The binder covers a helical stretch on the surface of a Dabb family protein from Fibrella, together with neighbouring strand and loop residues. It is a minibinder of 87 residues. All structures and effects on binding described here are computed, not measured, and reflect how a prediction judges the interface.

Target sequence: MFLHSVYFWLSNPESTDDRAALQAGLESLRGISAIQTAYIGTPAETRRPVIDHSYDLSLVLAFADKAAHDVYQDHPVHLEFVAECKHLWSQVKIYDVDAK

Starting binder: GQKSLKKEEKELVRLFRRALRILKKKGFKKARRLIERFFRRYRKLKRLYRKLGLDSEAFKKYRKYFIILARMYLKMAKKAGKDEFFI

Modelled complex:
Amino acid sequence: MFLHSVYFWLSNPESTDDRAALQAGLESLRGISAIQTAYIGTPAETRRPVIDHSYDLSLVLAFADKAAHDVYQDHPVHLEFVAECKHLWSQVKIYDVDAK
Amino acid sequence: GQKSLKKEEKELVRLFRRALRILKKKGFKKARRLIERFFRRYRKLKRLYRKLGLDSEAFKKYRKYFIILARMYLKMAKKAGKDEFFI
Repeated sequence: MFLHSVYFWLSNPESTDDRAALQAGLESLRGISAIQTAYIGTPAETRRPVIDHSYDLSLVLAFADKAAHDVYQDHPVHLEFVAECKHLWSQVKIYDVDAK
Repeated sequence: GQKSLKKEEKELVRLFRRALRILKKKGFKKARRLIERFFRRYRKLKRLYRKLGLDSEAFKKYRKYFIILARMYLKMAKKAGKDEFFI
């Protein structure tokens, strides 16, 4: 299993329009058949010093293997998502996990 | 309107051709800003098509141009250790 976890910081965190646009862009990715499981979310209501809740939106994707992840990265829907939405965030953080 | 649409379409095709030419002749570093300008213009044209209720089939040509440049951008960014499209 290959897990691809992405955390987004909006350029304009106070903009409900920008937040909705990123949410919709992330939802469009669900149609990519290489994805086994997709979760789109926001920081949970947990507050401990070790918990980073400073991001605005998250995308957590599960793939069968790294090859399936590479198919997702080159997929036209994903490429269009990045082109449409890249201006909405100022920072991303990515954790790729080889899950056993 | 229609006048603004045709202007945006012409500019997008012009940027596509120039970005490809510079990429082939001078490499990714020289073409990068042109490709990124193309992405901004592509997004603008796509929004204009939606706003005007235009046929998505007519837009298909511009989507093909986008895919060509986006794949080249992704490959070259990966090779250079830059990851703006690895989301």

At the start, Y42, R43 and K46 of the binder's second helix face target E80, E84 and H87. On its third helix, R63 and R71 pair with target E80 and D74, while F66, I67 and A70 cover the target around P76, L79 and A83. Its tail ends in I87, which lies against target F8, V82, W89 and V92. Each design edits the incumbent, the best binder so far, and is compared with it.

Due to R43->S, E84->I and F85->P, the interaction is predicted to be undermined. The edits remove binder R43's hydrogen bond to target H87 and the ring that rests on target V82. The design cannot be placed reliably on the target, so no single edit can be blamed.

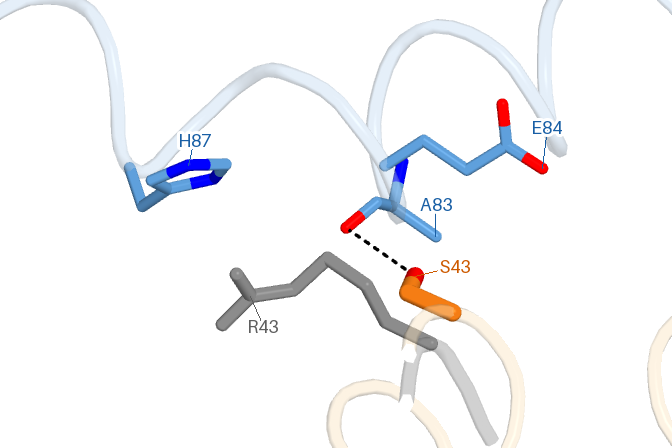
R43->S near target A83, E84 and H87, with the old side chain gray, the new one orange and target residues blue. Throughout, dashed lines are the polar contacts of just the one model drawn; the text counts only contacts that most of the models share.

When R43->D, R71->L and F86->Y are applied, predicted binding stays about the same. The aspartate pairs with target K86, the leucine trades target D74 for L79, and the tyrosine hydrogen-bonds to target D96. The binder shifts, and its Y42 and K46 lose their bonds to target E80, so gains and losses may cancel.

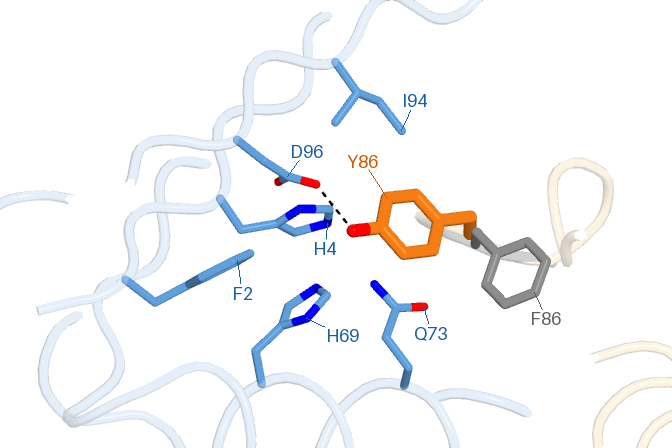
F86->Y among target H4, H69, Q73, I94 and D96.

Following R43->T, R63->Y and I87->S, the binder is expected to bind about as tightly as the incumbent. The threonine touches target E84, and the tyrosine lies against target E80 without the former salt bridge. The serine retains backbone hydrogen bonds to target H4 and Y72, which may help the tail tolerate a smaller side chain.

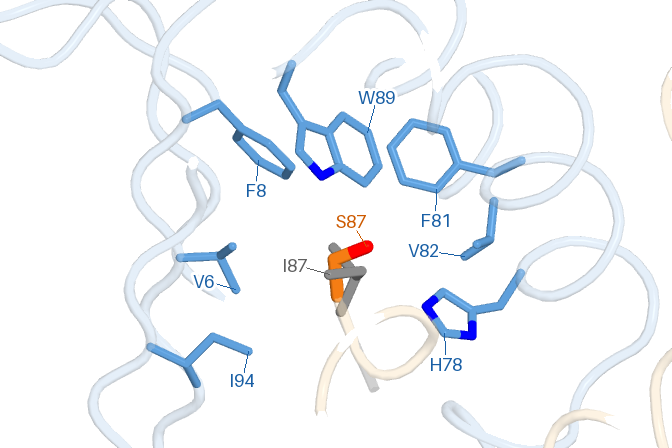
I87->S near target F8, V82 and W89.

With I87->V alone, the modelled interaction is essentially undisturbed. Valine, one carbon smaller, gives up target V82 and backbone bonds to target Q73 and H78. It meets target V6 and F81 instead, apparently an even exchange here.

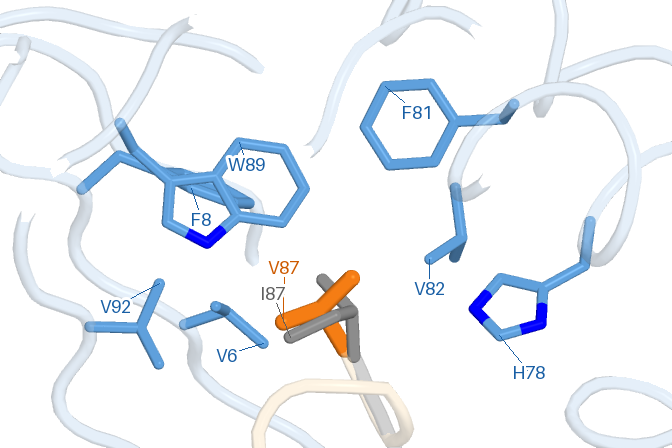
I87->V among target V6, F8, F81, W89 and V92.

When L74->Y is applied, predicted binding persists largely unchanged. The leucine only grazes target Q73, D74 and L79, and the larger tyrosine finds no consistent partner, so little is lost or gained.

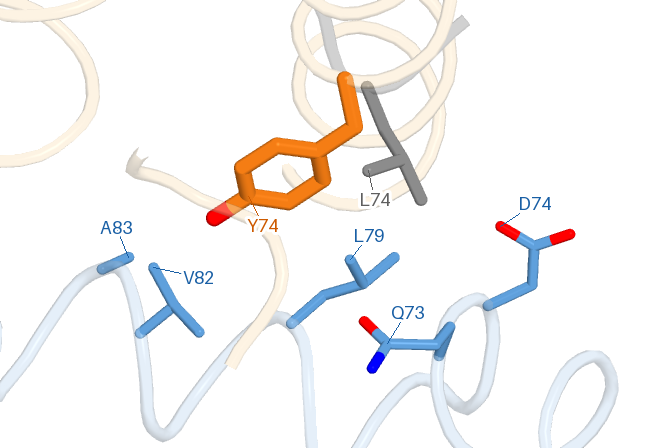
L74->Y near target Q73, D74 and L79.

Following R43->K, computed affinity remains about level. The arginine's contacts with target E84 and H87 give way to a lysine hydrogen bond to the backbone of target E84, suggesting that arginine is not specifically needed. The starting binder is still the incumbent.

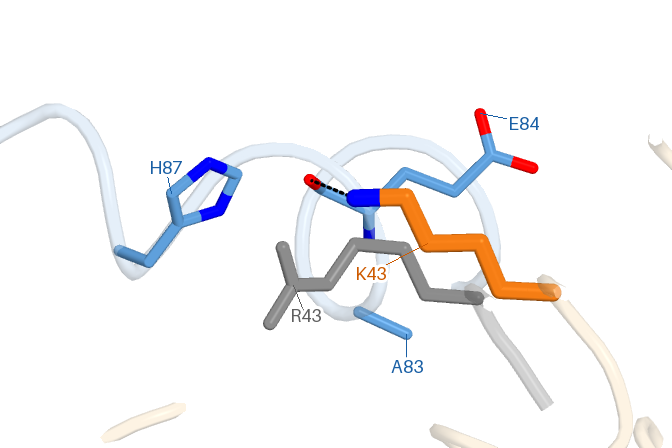
R43->K beside target A83, E84 and H87.

Due to K46->R, L74->R and K78->R, the interaction is predicted to be reinforced. Binder R46 preserves the salt bridges to target E80 and E84, while binder R78 has no lasting contact. Binder R74 adds a salt bridge to target D74 and a hydrogen bond to the backbone of target Q73. That pairing is a plausible cause, although the edits are not tested separately. All three are carried forward.

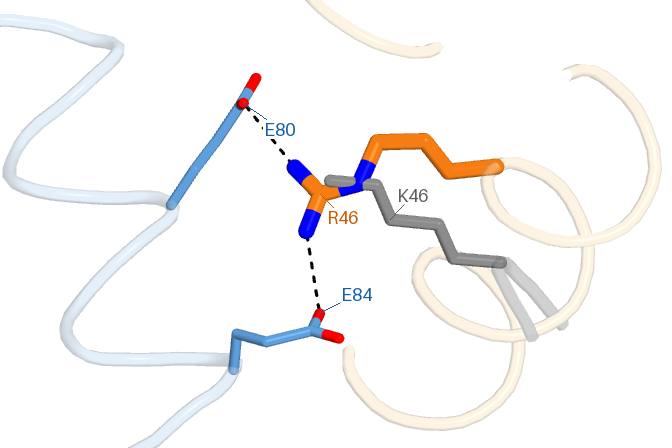
K46->R facing target E80 and E84.

When I67->L is applied, contact with the target is expected to strengthen. Both isomers rest on target P76, so the contacts do not explain the gain, though leucine's branching may fit the proline ring better. This design becomes the incumbent.

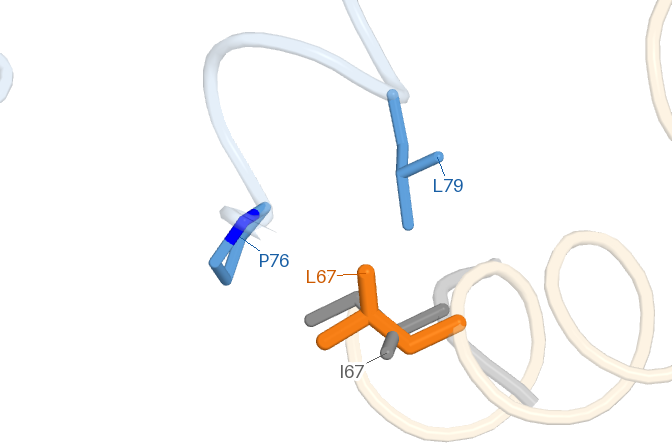
I67->L beside target P76 and L79.

Following I87->V on this incumbent, the binder is predicted to bind less tightly. Valine makes the same exchange as before, but now binder R71 and F86 also stop resting against target D74 and Q73. These losses may outweigh a new salt bridge from binder E36 to target K86, and isoleucine stays.

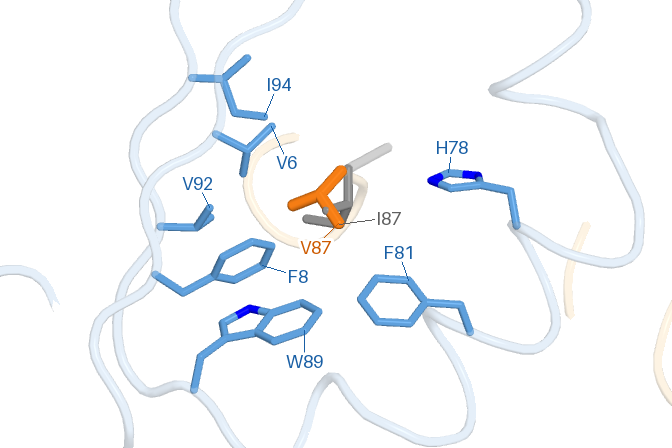
I87->V near target V6, F8, F81, W89 and V92.

With F85->M, the computed interaction is little disturbed. Methionine covers target L79, V82 and A83 just as phenylalanine does, suggesting that a flexible nonpolar chain can stand in for the ring. The edit is not retained.

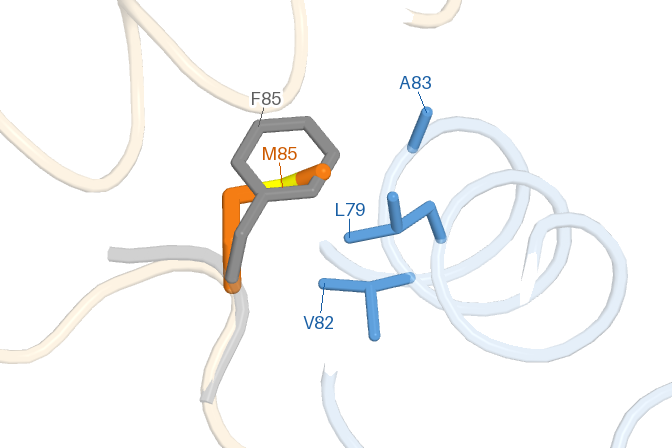
F85->M against target L79, V82 and A83.

When I35->L, R71->I and F86->Y are applied, binding is predicted to weaken. Binder position 35 has no regular contact either way, and the tyrosine adds target H69 to an existing contact with Q73. The isoleucine gives up the arginine's bonds to target D74 and only brushes target L79. That loss may contribute, but the combination leaves the cause open.

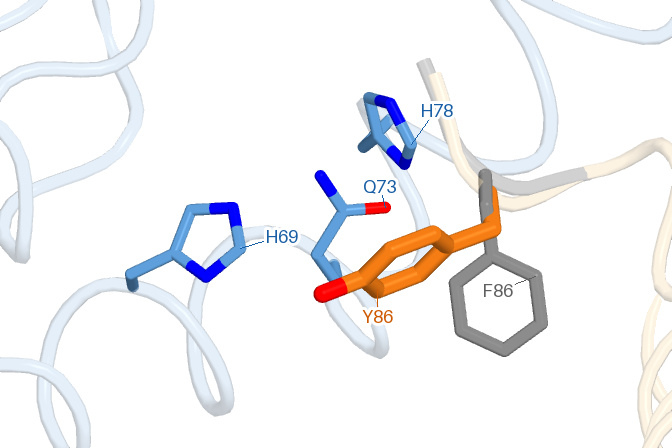
F86->Y near target H69, Q73 and H78.

Following R74->I, the binder is expected to hold about as tightly as the incumbent. Polar bonds to target Q73 and D74 are replaced by nonpolar contact with target L79 and V82, while binder R78 takes over Q73. Binder Y42 and R46 lose their bonds to target E80. The changes seem to balance, and the arginine stays.

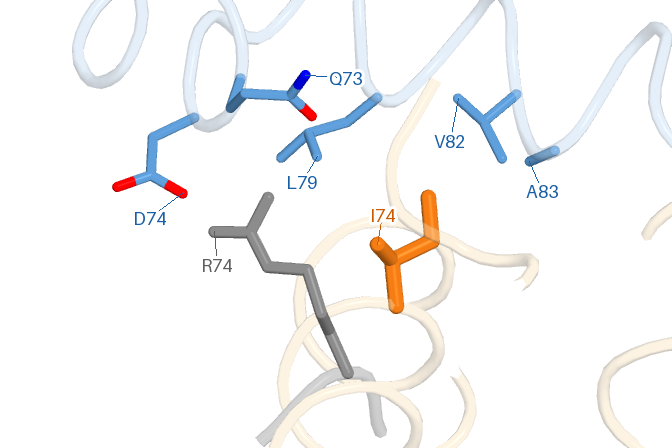
R74->I near target Q73, D74, L79 and V82.

Due to Y42->F, the modelled interaction is undermined. The edit removes only the hydroxyl that hydrogen-bonds to target E80, and the remaining ring has no stable contact. This points to the bond between hydroxyl and carboxylate as useful, and tyrosine is kept.

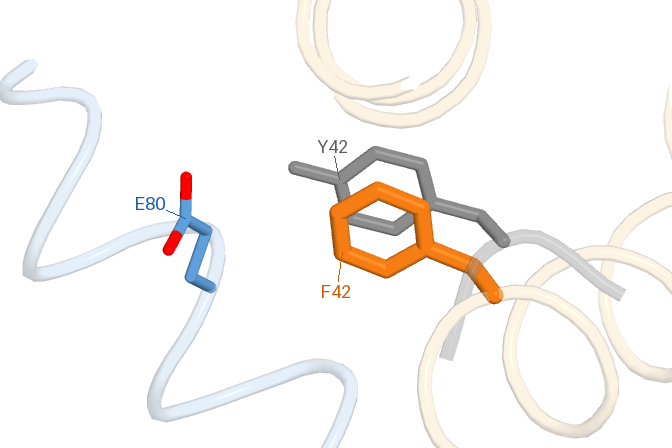
Y42->F beside target E80.

When F66->W, E84->D and F85->L are applied, predicted binding weakens greatly. In the incumbent, the two phenylalanines cover the target around L79 and A83, and binder E84 pairs with target K86. No dependable arrangement emerges for the edited complex. Tryptophan may be too bulky, but its effect cannot be separated from those of the tail edits.

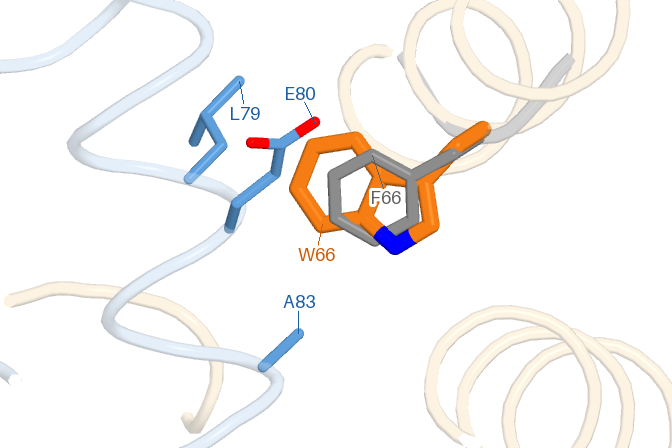
F66->W laid onto the incumbent's pose, near target L79, E80 and A83.

Following R43->G, Y62->M and I87->V, the binder is predicted to bind far more tightly. Glycine all but abandons the arginine's contacts with target A83 and E84, while binder R46 and R47 gain contacts with target E84, perhaps using the vacated space. The methionine, like the tyrosine before it, has no steady partner on the target. Valine sits differently this time, keeping backbone bonds to target Q73 and H78 and touching target W89, V92 and I94. Binder R71 also loses its salt bridge to target D74. All three edits are carried forward, with none credited individually, as valine alone has brought no gain and the others are not isolated.

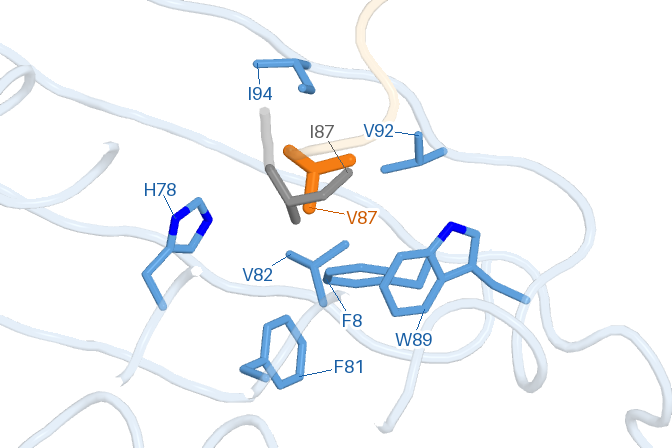
I87->V among target H78, W89, V92 and I94.

Due to R71->I, the interaction is predicted to be reinforced. The arginine by now offers only a hydrogen bond to the backbone of target D74, whereas isoleucine lies against both D74 and L79 of the target. Binder R78 gains a salt bridge to target D74, and binder R74 hydrogen-bonds to target Q73. The same edit appears earlier in a poorer design, and may help here because the arginine no longer has a salt bridge to lose. It is retained.

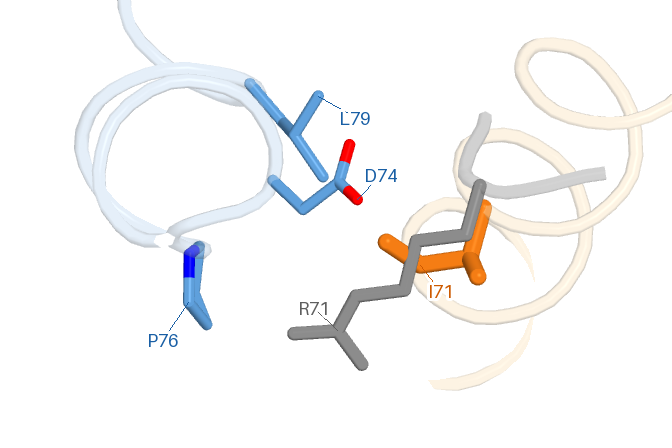
R71->I near target D74, P76 and L79.

This design is the best overall, with a confidently modelled interface and far better predicted binding than the start. It carries R43->G, K46->R, Y62->M, I67->L, R71->I, L74->R, K78->R and I87->V.

Final binder: GQKSLKKEEKELVRLFRRALRILKKKGFKKARRLIERFFRRYGKLRRLYRKLGLDSEAFKKMRKYFLILAIMYRKMARKAGKDEFFV

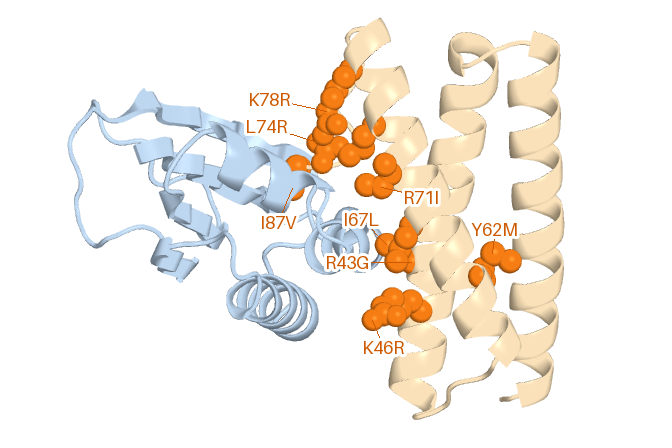
The final complex, with the target pale blue, the binder pale orange and side chains that differ from the start as orange spheres.

For this target, the predictions favor a nonpolar centre flanked by positive charge. Binder F66, L67, A70 and I71 cover the target around P76, L79 and A83, with leucine preferred over isoleucine at 67. On one side, binder R46, R50 and R63 pair with target E80 or E84, binder R47 reaches target H87, and binder position 42 needs its tyrosine hydroxyl. On the other, binder R74 and R78 meet target D74, although isoleucine is tolerated at binder position 74. In the tail, F85 and F86 cover target V82, while V87 combines backbone hydrogen bonds with nonpolar contact to target F8, W89 and V92. Binder position 43 needs no long side chain.

The predictions disfavor removing the hydroxyl of binder Y42 and, less certainly, the combinations that alter binder E84 and F85 together, one of which also enlarges F66. Edits at binder positions 71 and 87 fare differently as the rest of the binder changes, so they are best judged in the design that will carry them.